# Mutating a minibinder against a Bacillales DNA-packaging protein

The target is a DNA-packaging protein from Bacillales, possibly just one domain of it, and the binder is a helical miniprotein of 84 residues.

Target sequence: MIKSQLDKLKIALGIKDDLQDDLLQLFLDDARNDILTWTNRVELSPSLESVQRQMATICYNMQGVEGQSSHSEGGISRSFDDLPQSIQNTINQSRLLKAVRYAT

Starting binder: SPEDERIVAALALPLRVFRRNPIMRAFRVIQRHLEKHGDNPAVQAYIRQQGFRDPAALLAYLRREAEAYGREMARRAARRGGNQ

Co-folded model of the target and the binder:
């Protein structure tokens, strides 16, 4: 059985309804875009698909614990350096030496 | 009810995301949620608690914010590209 990234993420988070599907997909899309940019790729490998879900999980969990006072400047960029070291290592090991034109 | 609480939370969470990063894609998440659940009385009560008359007023405000943010990001990108 082939499951989408959204389905896999929902299983990992224990979410059974569809109420948050669009939000979760936004987190997955943002993570995909960051990973592709950082690795100079047009598509994710299976290991990078796992990283995508891990980054989306971090984003989702952050919503549940915050009474943040931060402003909208966070929309300028996500810091690679704020990611867990294991994720940084996987991304760095996956970086292509040659820039690849973006796929849509 | 517990279901209404989940439906309201599914609006409140993307609103929190939008406040930190007011991109059009986050606005569209909120828009789609209100297309499905805007008639729910708990959702409407929540929107009024946020200071908006109805779902349409909230969406109009968020759209303006997302468009303004998009223009600012485009200006910043143009400055960086000009320095390349």
């Amino acid at each position: 059985m082939i499951k989408s990234q959204l389905d896999k993420l929902k299983i990992a988070l224990g979410i059974k309804d569809d109420l948050q599907d669009d939000l979760l997909q936004l987190f997955l899309d943002d993570a995909r875009n960051d990973i592709l940019t950082w690795t100079n790729r047009v598509e994710l490998s299976p290991s990078l698909e796992s990283v995508q879900r891990q980054m989306a999980t971090i984003c989702y969990n952050m919503q549940g614990v915050e009474g943040q006072s931060s402003h909208s400047e966070g929309g300028i960029s996500r810091s690679f350096d704020d990611l867990p070291q294991s994720i940084q290592n996987t991304i760095n090991q996956s970086r292509l030496l040659k820039a690849v034109r973006y796929a849509t | 009810s517990p279901e209404d609480e989940r439906i309201v939370a599914a609006l409140a969470l993307p609103l929190r995301v939008f406040r930190r990063n007011p991109i059009m894609r986050a606005f569209r998440v909120i828009q789609r949620h209100l297309e499905k659940h805007g008639d729910n009385p708990a959702v409407q009560a929540y929107i009024r608690q946020q200071g908006f008359r109805d779902p349409a007023a909230l969406l109009a405000y968020l759209r303006r914010e997302a468009e303004a943010y998009g223009r600012e990001m485009a200006r910043r990108a143009a400055r960086r590209g000009g320095n390349q």

The target's site is largely helical. It combines the hydrophobic L19, L23, L26 and F27 with the polar Q63 and the acidic D17, D22, D29, D30 and E66. The starting binder, our first lead, meets it with helices 1 and 2. Every structure and every effect on binding described here comes from computation rather than experiment.

## 1. P14N

Binder P14, in helix 1, rests against target L23. With asparagine here, predicted affinity is essentially unchanged. N14 only grazes L23, and binder A10 loses contact with target L19. Proline seems dispensable, but with nothing gained, the current lead stays.

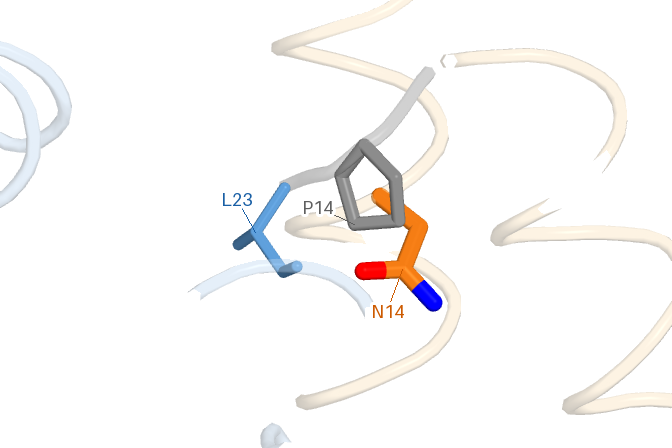
P14N beside target L23, with the old side chain in gray, the new one in orange and the target residue in blue. These views use one predicted model apiece and draw its polar contacts as dashes; the text counts only contacts that most of the models share.

## 2. A10L

Binder A10, also in helix 1, sets its methyl group against target L19. Leucine is computed to be strongly unfavorable, and the binder can no longer be placed reliably on the target. A plausible reason is that the chains approach too closely here to admit a larger side chain.

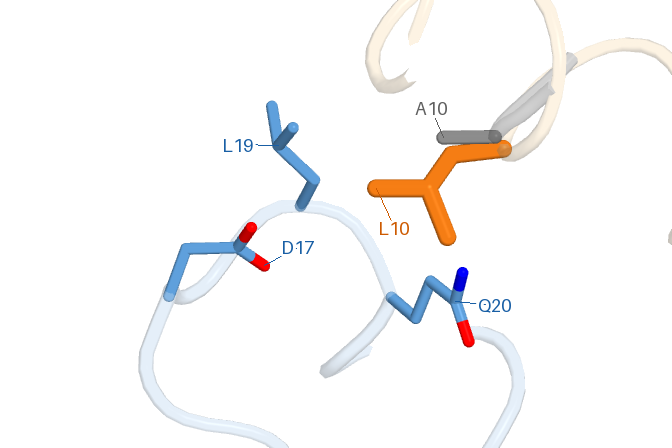
A10L, overlaid on the earlier design's pose, with target D17, L19 and Q20.

## 3. V29W

From helix 2, binder V29 touches target D22, L23 and L26. Predicted affinity falls sharply with tryptophan, and no trustworthy model of the complex emerges. Valine probably fits a confined space that cannot hold an indole ring.

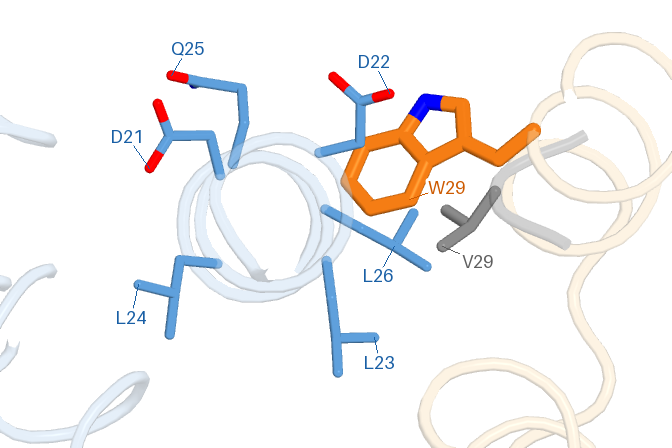
V29W with the target stretch from D21 to L26.

## 4. A26I

Binder A26, in helix 2, only brushes target L26. Isoleucine leaves predicted affinity about level and is not kept. It lightly touches target L26 and I76, while binder L13 gains contact with target Y60 and binder V29 loses target L26. These shifts may offset each other.

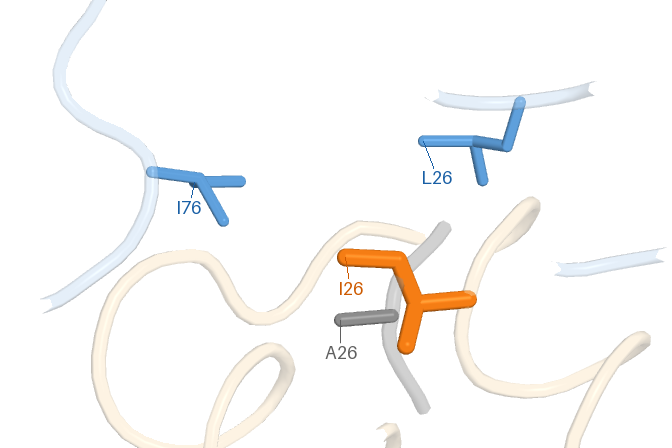
A26I with target L26 and I76.

## 5. L13V

Binder L13 extends from helix 1 to target L23 and Q63. Predicted affinity is lower with valine, and the binding arrangement becomes uncertain. Valine is shorter and branches nearer the backbone, so it may fail to reach these partners or sit less comfortably in the helix.

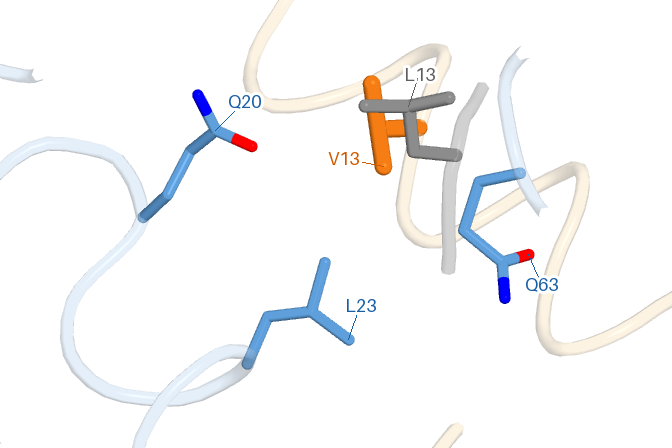
L13V with target Q20, L23 and Q63.

## 6. R19Q

Binder R19 lies in helix 1 and has no consistent partner on the target. Glutamine is computed to be roughly neutral and is not adopted. It too stays clear of the target, although the salt bridge from binder R25 to target D30 disappears. The charge at binder position 19 appears unnecessary.

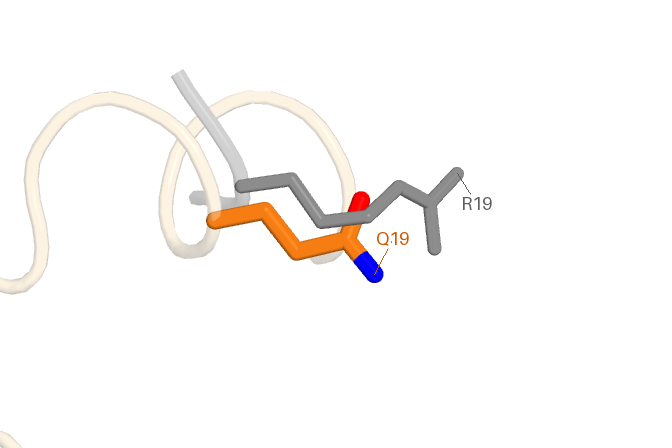
R19Q, with no target residue near enough to show.

## 7. R19I

The same noncontacting binder arginine now becomes isoleucine. Predicted affinity falls. Isoleucine makes no lasting contact either, so the contacts do not explain the loss. Since glutamine is tolerated, the position may prefer a polar, helix-friendly residue to a hydrophobic, beta-branched one.

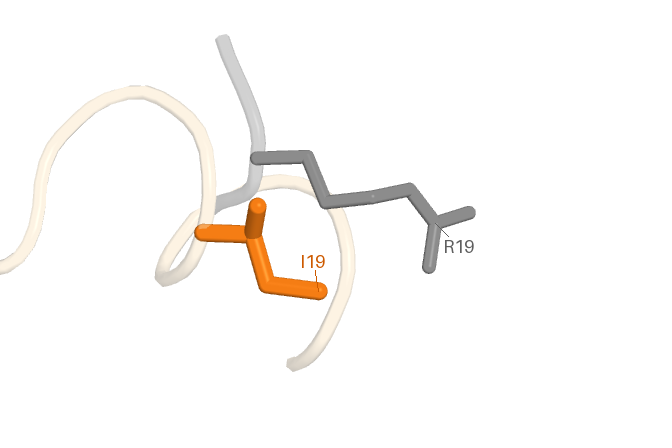
R19I, with no target residue in drawing range.

## 8. D54S

Binder D54 sits in a loop that it occupies without engaging the target. Predicted affinity holds steady with serine, which also finds no partner. The acidic group seems unimportant to the interface, and the current lead stands.

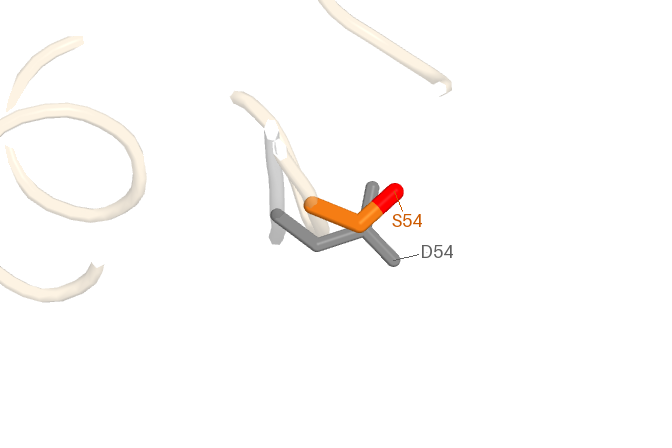
D54S, with no target residue close enough to draw.

## 9. V17S

Binder V17, in helix 1, nestles against target F27 and Q63. With serine, predicted affinity is far lower, and the binder has no dependable placement. The likely cause is lost hydrophobic packing, since a small hydroxyl-bearing side chain covers a phenyl ring poorly.

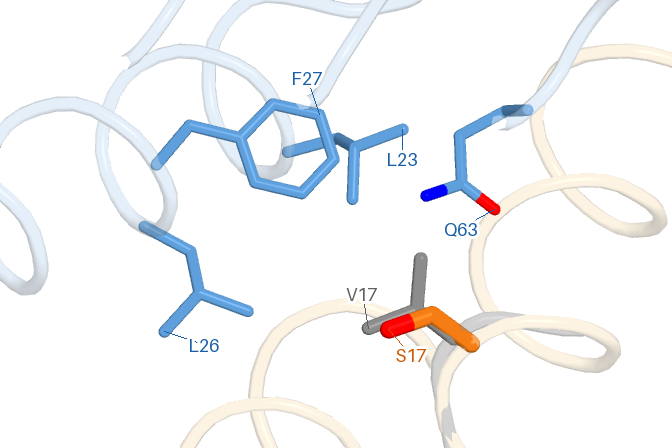
V17S, overlaid on the earlier design's pose, with target L23, L26, F27 and Q63.

## 10. A45R

Binder A45, in helix 3, lies outside the interface. Arginine makes little difference to predicted affinity and is not retained. It forms no steady contact, which suggests that positive charge does little for this acidic site without a partner in reach.

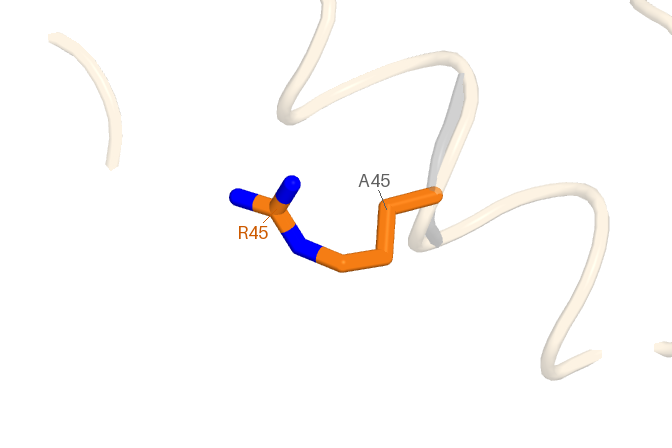
A45R, with the old binder overlaid on the new pose and no target residue near enough to show.

## 11. R25H

Binder R25, in helix 2, lies against target L26 and forms a salt bridge with target D30. Histidine is computed to be highly unfavorable, leaving the complex too uncertain for its contacts to be read. Shorter and mostly uncharged at neutral pH, histidine probably cannot reproduce arginine's combination of packing and charge pairing. The starting binder is still the current lead.

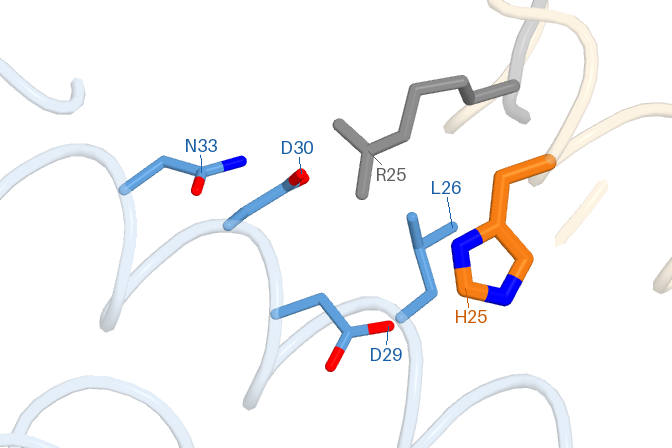
R25H with target L26, D29, D30 and N33.

## 12. P14W

Binder P14, the helix 1 neighbor of target L23, now becomes tryptophan. Predicted affinity falls steeply, and no convincing bound arrangement is found. Because asparagine is tolerated here, the added bulk is a likelier cause than the loss of proline.

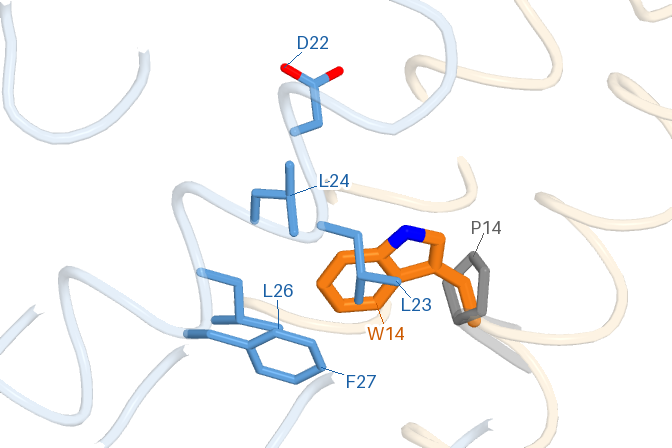
P14W, overlaid on the earlier design's pose, with target D22, L23, L24, L26 and F27.

## 13. I23R

Binder I23, in the loop between helices 1 and 2, makes only glancing contact with target L26. With arginine, predicted affinity rises greatly, and this design becomes the current lead.

Binder R23 forms a salt bridge with target D30. Meanwhile, binder R25 gives up its own bridge to D30, and binder V29 loses contact with target L26. The gain probably comes from replacing an underused hydrophobic group with a long cationic one that, unlike the arginine of A45R, reaches a carboxylate.

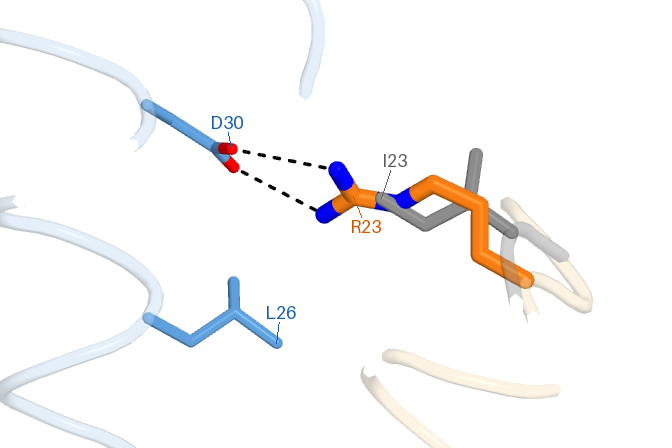
I23R with target L26 and D30.

## 14. Y61H

Binder Y61, in helix 4, has no regular contact with the target. Histidine is computed to be favorable, making I23R+Y61H the current lead. H61 does not engage the target either, and a salt bridge between binder R16 and target E66 is lost. The contacts leave this improvement unexplained.

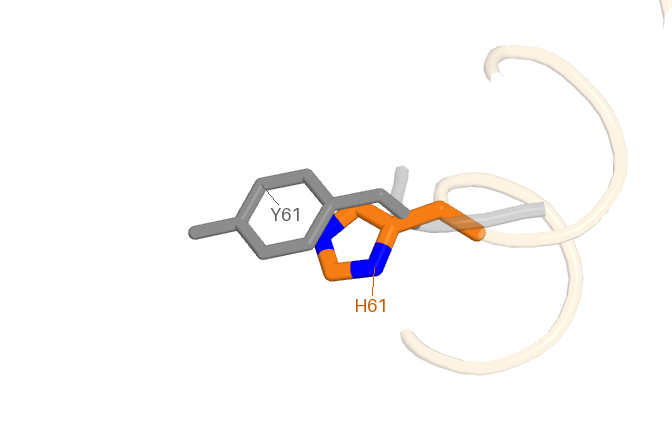
Y61H, with no target residue close enough to appear.

## 15. A26Y

Binder A26, which skims target L26 from helix 2, becomes tyrosine. Predicted affinity is much lower than for the current lead.

The tyrosine presses against target L23 and L26 and hydrogen-bonds to target D30. However, binder R25 switches its salt bridge from target D29 to D30, and binder R32 loses its packing against target D22. The ring may win its own contacts at the cost of its neighbors' fit.

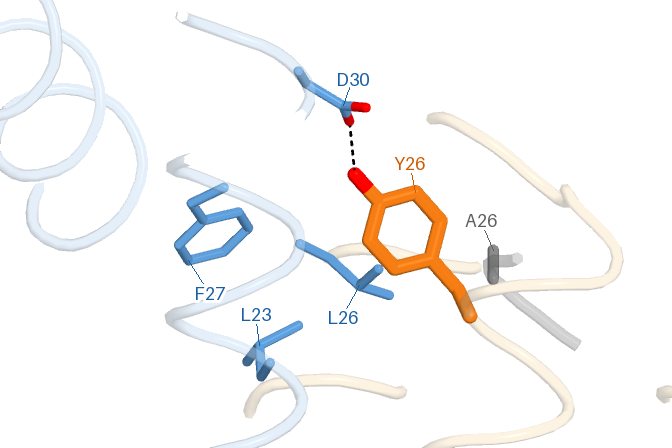
A26Y with target L23, L26, F27 and D30.

## 16. A26M

Flexible methionine now replaces the same binder alanine next to target L26. Predicted affinity falls, though less than with tyrosine, so alanine stays.

M26 settles against target L23 and L26, but binder V17 loses its packing with target L23, as does binder R32 with target D22. Side chains that push into this leucine patch seem to disturb the surrounding interface. Isoleucine, tolerated in the starting binder, only brushes the target.

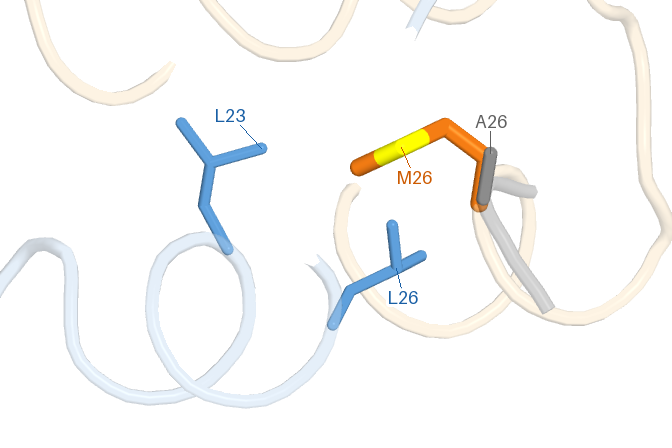
A26M with target L23 and L26.

## 17. D39E

Binder D39 is a loop residue with no stable target contact. Glutamate leaves predicted affinity about the same and is not carried forward. It keeps the charge and likewise finds no partner, so the interface probably feels little change.

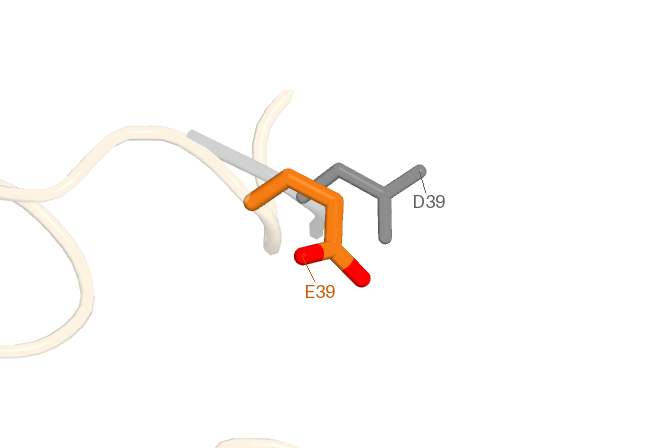
D39E, with no target residue near enough to draw.

## The final design and what the target favors

The best design is I23R+Y61H. Its predicted affinity is far higher than that of the starting binder, and its interface is modelled with confidence.

Final binder: SPEDERIVAALALPLRVFRRNPRMRAFRVIQRHLEKHGDNPAVQAYIRQQGFRDPAALLAHLRREAEAYGREMARRAARRGGNQ

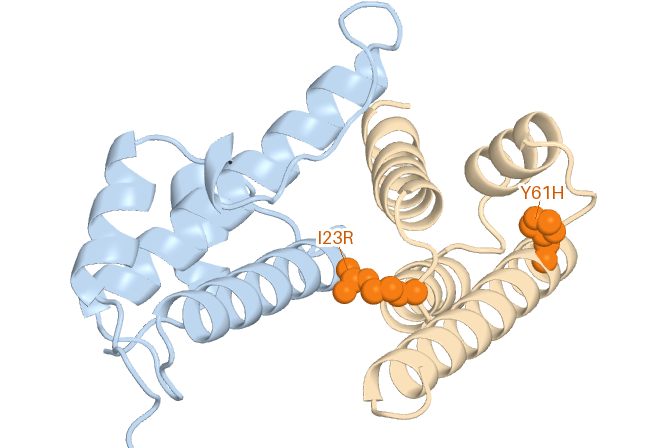
The final complex, with the target in pale blue, the binder in pale orange and the side chains changed by I23R+Y61H as orange spheres.

The predictions favor a closely fitted nonpolar center. Binder I7, A10 and H37 cover target L19, while binder L13, P14, V17 and V29 gather around target L23. Binder V17 also reaches target F27, and in the final model binder V29 again touches target L26. Size appears to matter as much as hydrophobicity: the binder fares best with small residues at 10, 14 and 26, leucine at 13, and valine at 17 and 29.

Around this center, the predictions favor long, positive side chains within reach of the target's acids. Binder R6, R23, R25 and R32 pair with target D17, D30, D29 and D22, respectively, and the arginine at 23 brings the largest computed gain. Binder R16 adds a hydrogen bond to the backbone of target Q63 and lies against target E66. Away from the interface, the binder does better with histidine than tyrosine at 61, and with a polar residue than isoleucine at 19, for reasons the contacts do not reveal.

The predictions argue against bulky binder residues at 10, 14 and 29, tyrosine or methionine at 26, a shorter side chain at 13, a small polar one at 17, and histidine in place of R25. As binder position 26 shows, a mutation can add contacts and still lower predicted affinity, so judge each one by the whole interface.